# Reading mutations in a minibinder for a liverwort protein

The target is the Maintenance of Photosystem II under High light 2 C-terminal domain-containing protein from Marchantia polymorpha.

Target sequence: MPRFCLRLVSAAESIQKAVYELSKAGQALDSSDFSTASAVLGCNAWIVDVKAALSTVSKSAEEQNEADSFGTALASLQTAVSAKDTEGSKSAFVASASTLEKWSSLTGFSEQIKGL

Starting binder: VAEELLEELEELLEEVDEADDEDELEALMAKASTIFKALIKSGADPERRFKYWRLYQQIQEKIMEKMRRQQ

Computed backbone of the complex, before any changes:
Amino acid sequence: MPRFCLRLVSAAESIQKAVYELSKAGQALDSSDFSTASAVLGCNAWIVDVKAALSTVSKSAEEQNEADSFGTALASLQTAVSAKDTEGSKSAFVASASTLEKWSSLTGFSEQIKGL
Amino acid sequence: VAEELLEELEELLEEVDEADDEDELEALMAKASTIFKALIKSGADPERRFKYWRLYQQIQEKIMEKMRRQQ
Repeated sequence: MPRFCLRLVSAAESIQKAVYELSKAGQALDSSDFSTASAVLGCNAWIVDVKAALSTVSKSAEEQNEADSFGTALASLQTAVSAKDTEGSKSAFVASASTLEKWSSLTGFSEQIKGL
Repeated sequence: VAEELLEELEELLEEVDEADDEDELEALMAKASTIFKALIKSGADPERRFKYWRLYQQIQEKIMEKMRRQQ
């Protein structure tokens, strides 16, 4: 792949992976399976990758603010899951999903990303 | 109104099981997105918004899996 095209594919792939991993965490929360939810959120490779992708792609202040909000919501989700806080975990999940969806709409990635 | 939208979204999950072609699956994906976005605007509490997000994600994942198998 051309170097320039590879960067676009890598960002979209990282974002799509994050949507998939969040869905796995959400499924675990549906069944109060904090062990599985902690495993998803404790293996940080996809988290590092999606944060890097959002940082790289964000250009406007609004896009950057939404990317920061996603990072904060995701950190809150990690904390709530570690504490086995059901209500807090579900709230942070919604914030994580909603901020990622809004970011995708702002940047135009919503056409490439499924599950948002 | 929110109850009706939720029923429609739940019904879509079943319709996805029966859908076999790409055009039908794409139409179902678009319909699910429309219903979900209306449902989220209803101002529901965090627990209900979590349920709506989960149901929506299940529908989308099933559609994507079926489309992948057809390629």

Every structure and every effect on binding here is a computed estimate, and none has been measured.

## 1. R49W and F50Q

Are the binder mutations R49W and F50Q a predicted gain, loss or wash? A large loss. In the starting design, R49 rests against target V94, while F50 nestles among target G26, L29, D30, K90 and F93. The variant cannot be placed reliably on the target. Trading a well-surrounded ring for a polar amide is a plausible cause, though R49W may contribute.

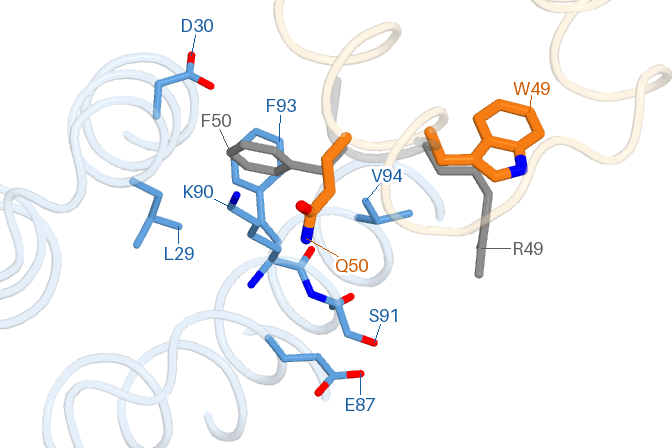
F50Q and R49W are overlaid near target L29, K90, F93 and V94, with old side chains gray, new ones orange and target residues blue. Only one of the repeated predictions is pictured each time, with dashes for its possible hydrogen bonds; the discussion ignores those that don't recur across predictions.

## 2. Q57M

Is Q57M predicted to favor or disfavor binding? It favors binding. Q57, on the binder's third helix, touches only target S23, whereas methionine also reaches L22, F93 and A97. A flexible, nonpolar side chain seems to suit this largely hydrophobic patch. The binder shifts, bringing its second-helix E26 and M29 to target K114 and G115, although its W53 leaves target L116. This becomes the running best.

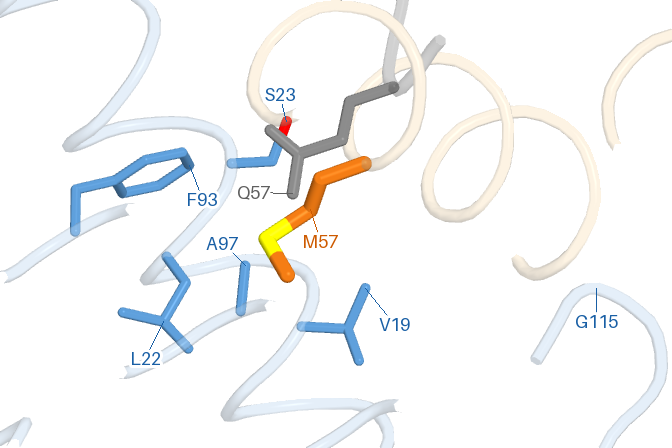
Q57M is shown with target L22, S23, F93 and A97.

## 3. R49W and K51R

With R49W and K51R, is the modelled binder stronger or weaker than the running best? Much weaker. Binder K51 forms a salt bridge with target D30, and R49 grazes V94. The variant docks differently, with R51 just brushing target E101 and G115, and W49 brushing S23. R49W is shared with design 1, which makes it suspect, but it is never tested alone.

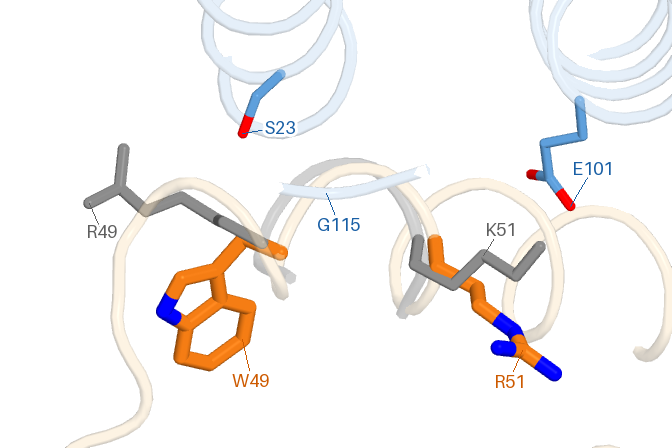
K51R and R49W are shown with target S23, E101 and G115.

## 4. E26V, E47I and F50W

Do E26V, E47I and F50W add up to a computed gain, loss or wash? A large loss. Binder E26 and E47 give up their salt bridges to target K114 and K90, and the binder settles in another orientation. V26 has no lasting partner, I47 lies near target Y20, and W50 moves to a site including target V19, L22 and A97. Tryptophan may be too bulky for the original pocket, and its many new contacts do not rescue the design.

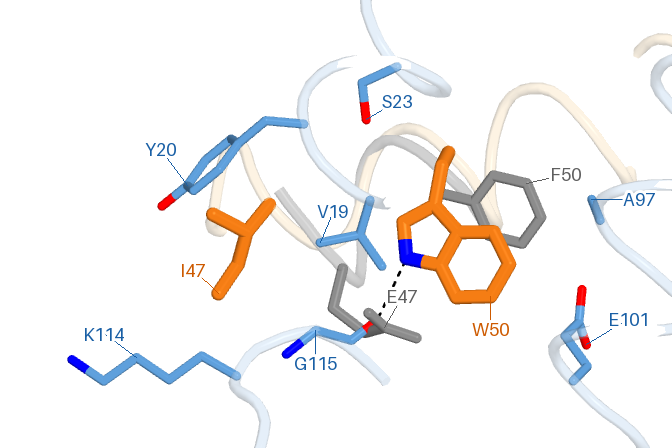
F50W and E47I are shown with target V19, Y20, A97 and K114.

## 5. E47Q

Should we expect E47Q to favor or disfavor binding? It does neither, so the running best stays. Binder E47 pairs with target K90 but also sits near the negatively charged E87. Neutral glutamine only skims both, so the lost attraction and the relieved repulsion may roughly cancel.

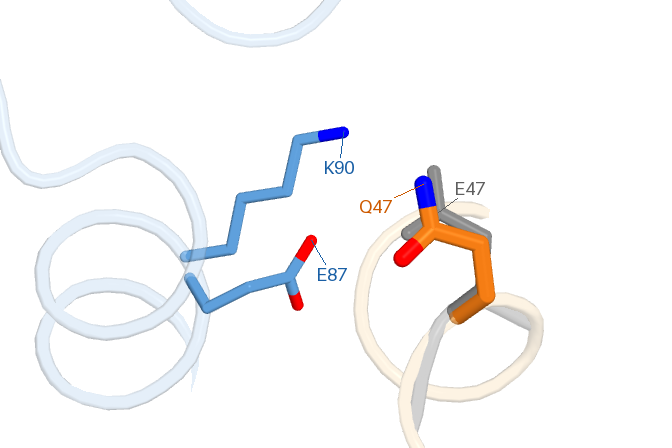
E47Q is shown with target E87 and K90.

## 6. Q58N, E61Y and M64E

Which better describes the prediction for Q58N, E61Y and M64E, a stronger binder or a weaker one? A far weaker one. The shorter N58 loses the hydrogen bond to target Q27, and Y61 keeps target Y20 but loses S23. Binder M64 lies against target V19, I113, G115 and L116, of which glutamate retains only I113. The salt bridge from binder K51 to target D30 also goes, so the damage may have several sources.

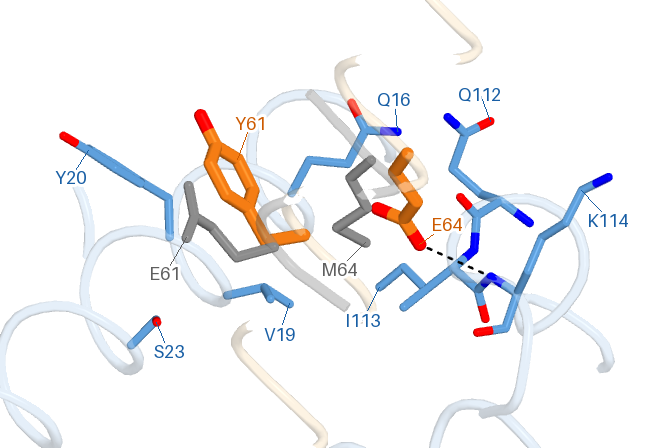
M64E and E61Y are shown with target V19, Y20, S23 and I113.

## 7. E26D, E47T and E61A

What is the forecast for E26D, E47T and E61A: gain, loss or wash? A loss. All three side chains get shorter. Binder D26 and T47 no longer hold target K114 and K90, and A61 touches Y20 but not S23. Since E47Q gives up the K90 bridge at no apparent cost, the lost reach at 26 or 61 may matter more.

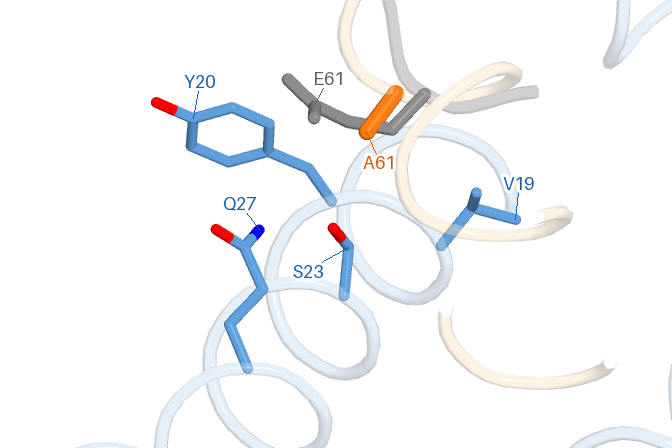
E61A is shown with target Y20 and S23.

## 8. M29I and E61Y

Do M29I and E61Y favor or disfavor binding in the model? They disfavor it. Binder I29 keeps methionine's contact with target G115 and adds K114, while Y61 again touches target Y20 without S23. So small a change in contacts does not clearly explain the result.

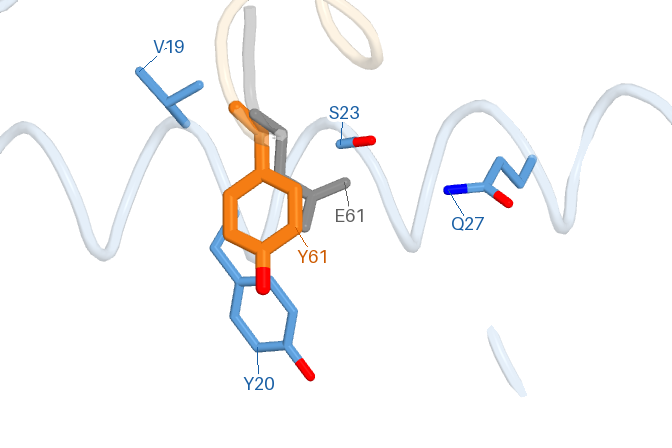
E61Y is shown with target Y20 and S23.

## 9. R49F, Y56R and E61P

Are R49F, Y56R and E61P expected to make a stronger binder or a weaker one? A much weaker one. Binder F49 sits more firmly on target V94, and R56 hydrogen-bonds to the L116 backbone, where tyrosine only grazed E101. But P61 leaves target Y20 and S23 for K114 and G115, and binder E10 and E47 come near the like-charged target D30. Proline lacks a backbone NH and may distort the main binding helix.

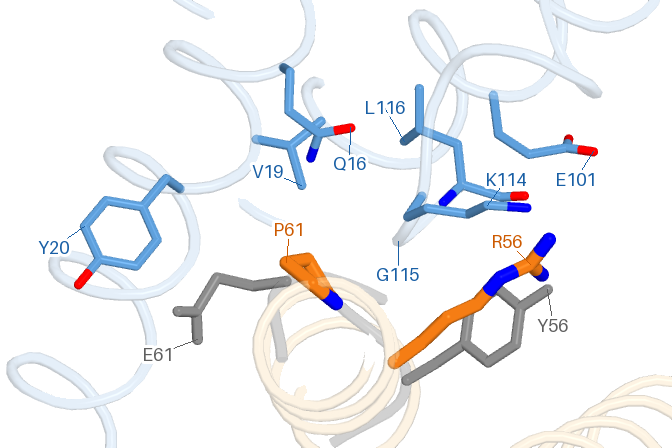
E61P and Y56R are shown with target Y20, K114, G115 and L116.

## 10. M64D

Is M64D a predicted gain, loss or wash? A loss. Aspartate hydrogen-bonds to target Y20 and touches K114, but abandons methionine's contacts with V19, I113, G115 and L116. The bridge from binder E26 to target K114 disappears too. This single mutation suggests that nonpolar reach is worth more here than a new hydrogen bond, which also fits design 6.

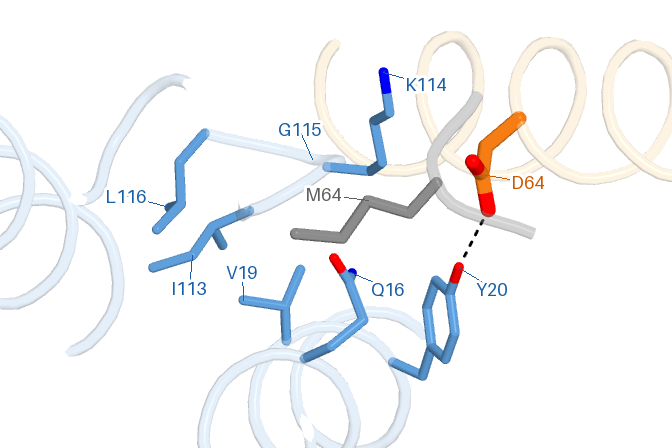
M64D is shown with target V19, Y20, K114 and L116.

## 11. M29A and E47R

Would M29A and E47R be expected to favor or disfavor binding? They strongly disfavor it. Binder A29 loses its hold on target G115. Arginine at 47 would face the positive target K90, but the binder reorients, leaving R47 loosely near target Q16, V19, K114 and G115. Charge reversal, the shortened side chain or both could be responsible.

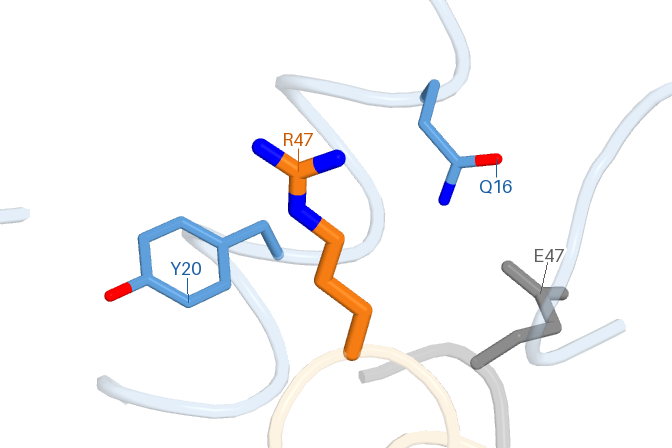
E47R is shown with target Q16 and Y20.

## 12. A44N, R54S and E61M

Is the variant with A44N, R54S and E61M modelled as stronger or weaker than the running best? Stronger, and all three mutations are carried forward. Binder loop position 44 stays clear of the target. S54 exchanges arginine's broad contacts and D30 salt bridge for a hydrogen bond to the backbone of target G26. M61 lies against target V19 and Y20, a sensible setting for a nonpolar chain.

Binder W53 also regains target L116 and Y56 meets G115, while the bridge from binder E26 to target K114 is lost. The smaller serine may let the helix seat differently, but no mutation can be credited alone.

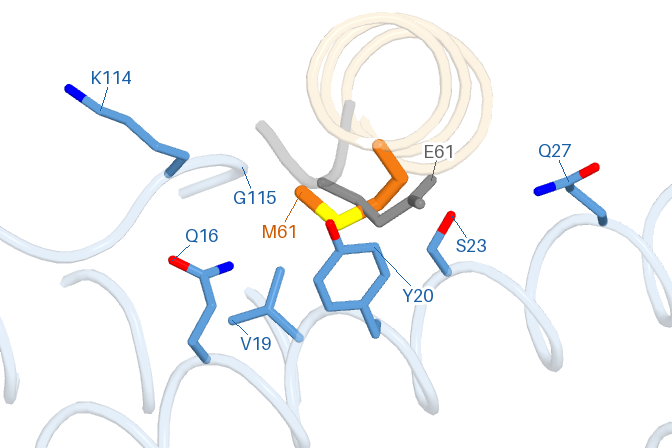
E61M is shown with target V19, Y20 and S23.

## 13. F50Y, S54T and E65Q

Gain, loss or wash: what is predicted for F50Y, S54T and E65Q? A loss. Binder Y50 hydrogen-bonds to the target backbone at G26 and D30 but loses phenylalanine's contact with L29. T54 touches target G26 and Q27 without serine's hydrogen bond, and position 65 skims target Y20 as before. The added hydroxyl and methyl may crowd the space around G26.

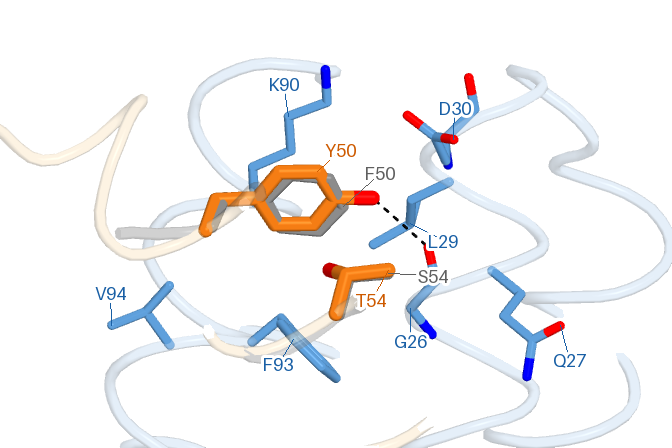
F50Y and S54T are shown with target G26, Q27, L29 and D30.

## 14. F50L and Y56A

Does the prediction favor or disfavor binding with F50L and Y56A? It disfavors binding heavily, and no dependable bound arrangement emerges. Binder F50 fills the pocket by target L29 and F93, while Y56 rests against G115 and L116 and hydrogen-bonds to the L116 backbone. Removing both rings probably strips support from two separate sites.

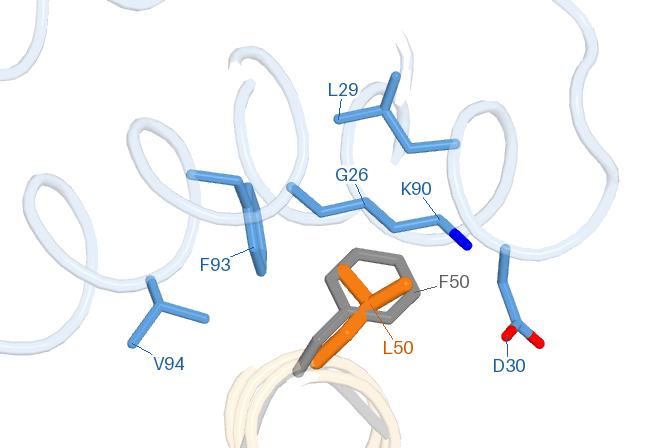
F50L is shown with target L29, K90, F93 and V94.

## 15. V1S and I40K

Do V1S and I40K give a stronger or a weaker predicted binder? A stronger one, which becomes the running best. Neither original residue holds the target, nor does S1. K40, on the binder's second helix, forms a salt bridge with target E101, although binder Y56 loses its hydrogen bond to target L116. The new charge pair is the likelier explanation, but it is not tested separately.

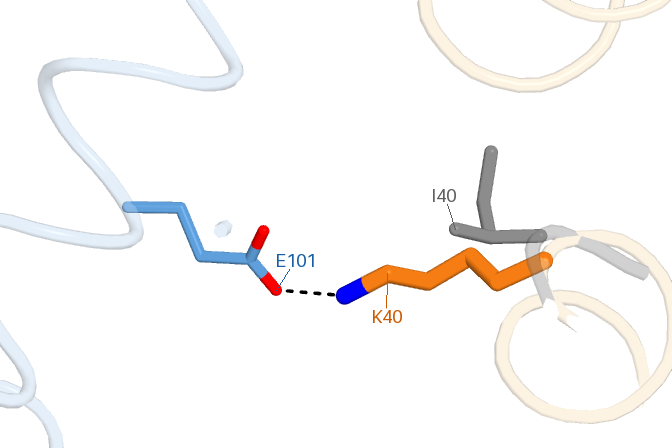
I40K is shown with target E101.

## 16. I35V, G43K and P46M

Are I35V, G43K and P46M a computed gain, loss or wash? A wash, so they are not kept. Binder positions 35 and 43 remain away from the target. M46 reaches target S91 and V94, where proline has no lasting contact, and binder M57 regains target A97. These extra contacts bring no evident net benefit.

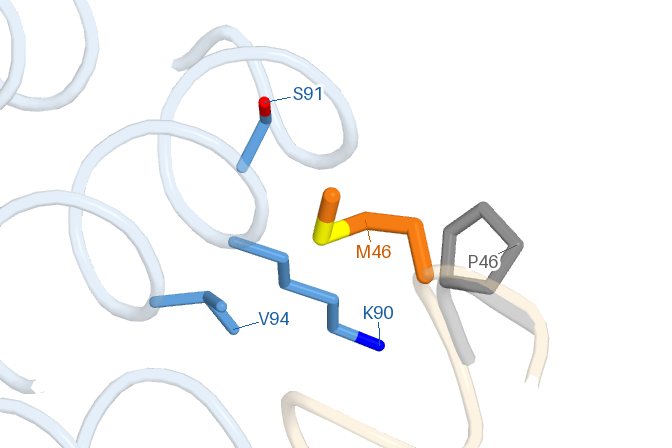
P46M is shown with target S91 and V94.

## What this target wants

Design 15 is the best overall, carrying V1S, I40K, A44N, R54S, Q57M and E61M. It is predicted to bind far better than the start, with a confidently modelled interface.

Final binder: SAEELLEELEELLEEVDEADDEDELEALMAKASTIFKALKKSGNDPERRFKYWSLYMQIQMKIMEKMRRQQ

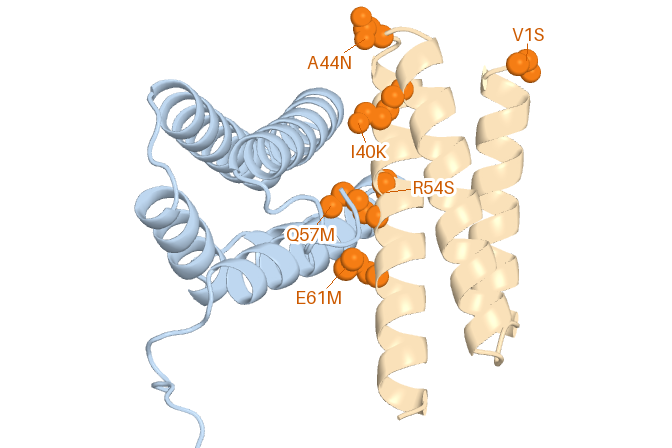
The final complex shows the target in pale blue, the binder in pale orange and side chains that differ from the start as orange spheres.

The predictions favor a largely nonpolar face on the binder's third helix. F50 sits among target L29, K90, F93 and V94, and every design replacing it fares worse, always alongside other mutations. W53, never varied, spans target V94, A97, E101 and L116, while Y56 covers G115 and L116. Methionine suits binder position 57, against target V19, L22 and F93, and position 64, finally beside target Q16 and K114. Both preferences rest on single mutations, whereas M61, against target V19 and Y20, has support only in combination.

Around this core, the favored design places a small hydrogen-bonding serine at 54 beside target G26, with binder K40 and K51 facing target E101 and D30. Position 47 accepts glutamate or glutamine. The predictions argue against an acidic residue at 64 and, less directly, against proline within the binding helix, tryptophan at 49, tyrosine at 61 and arginine at 47.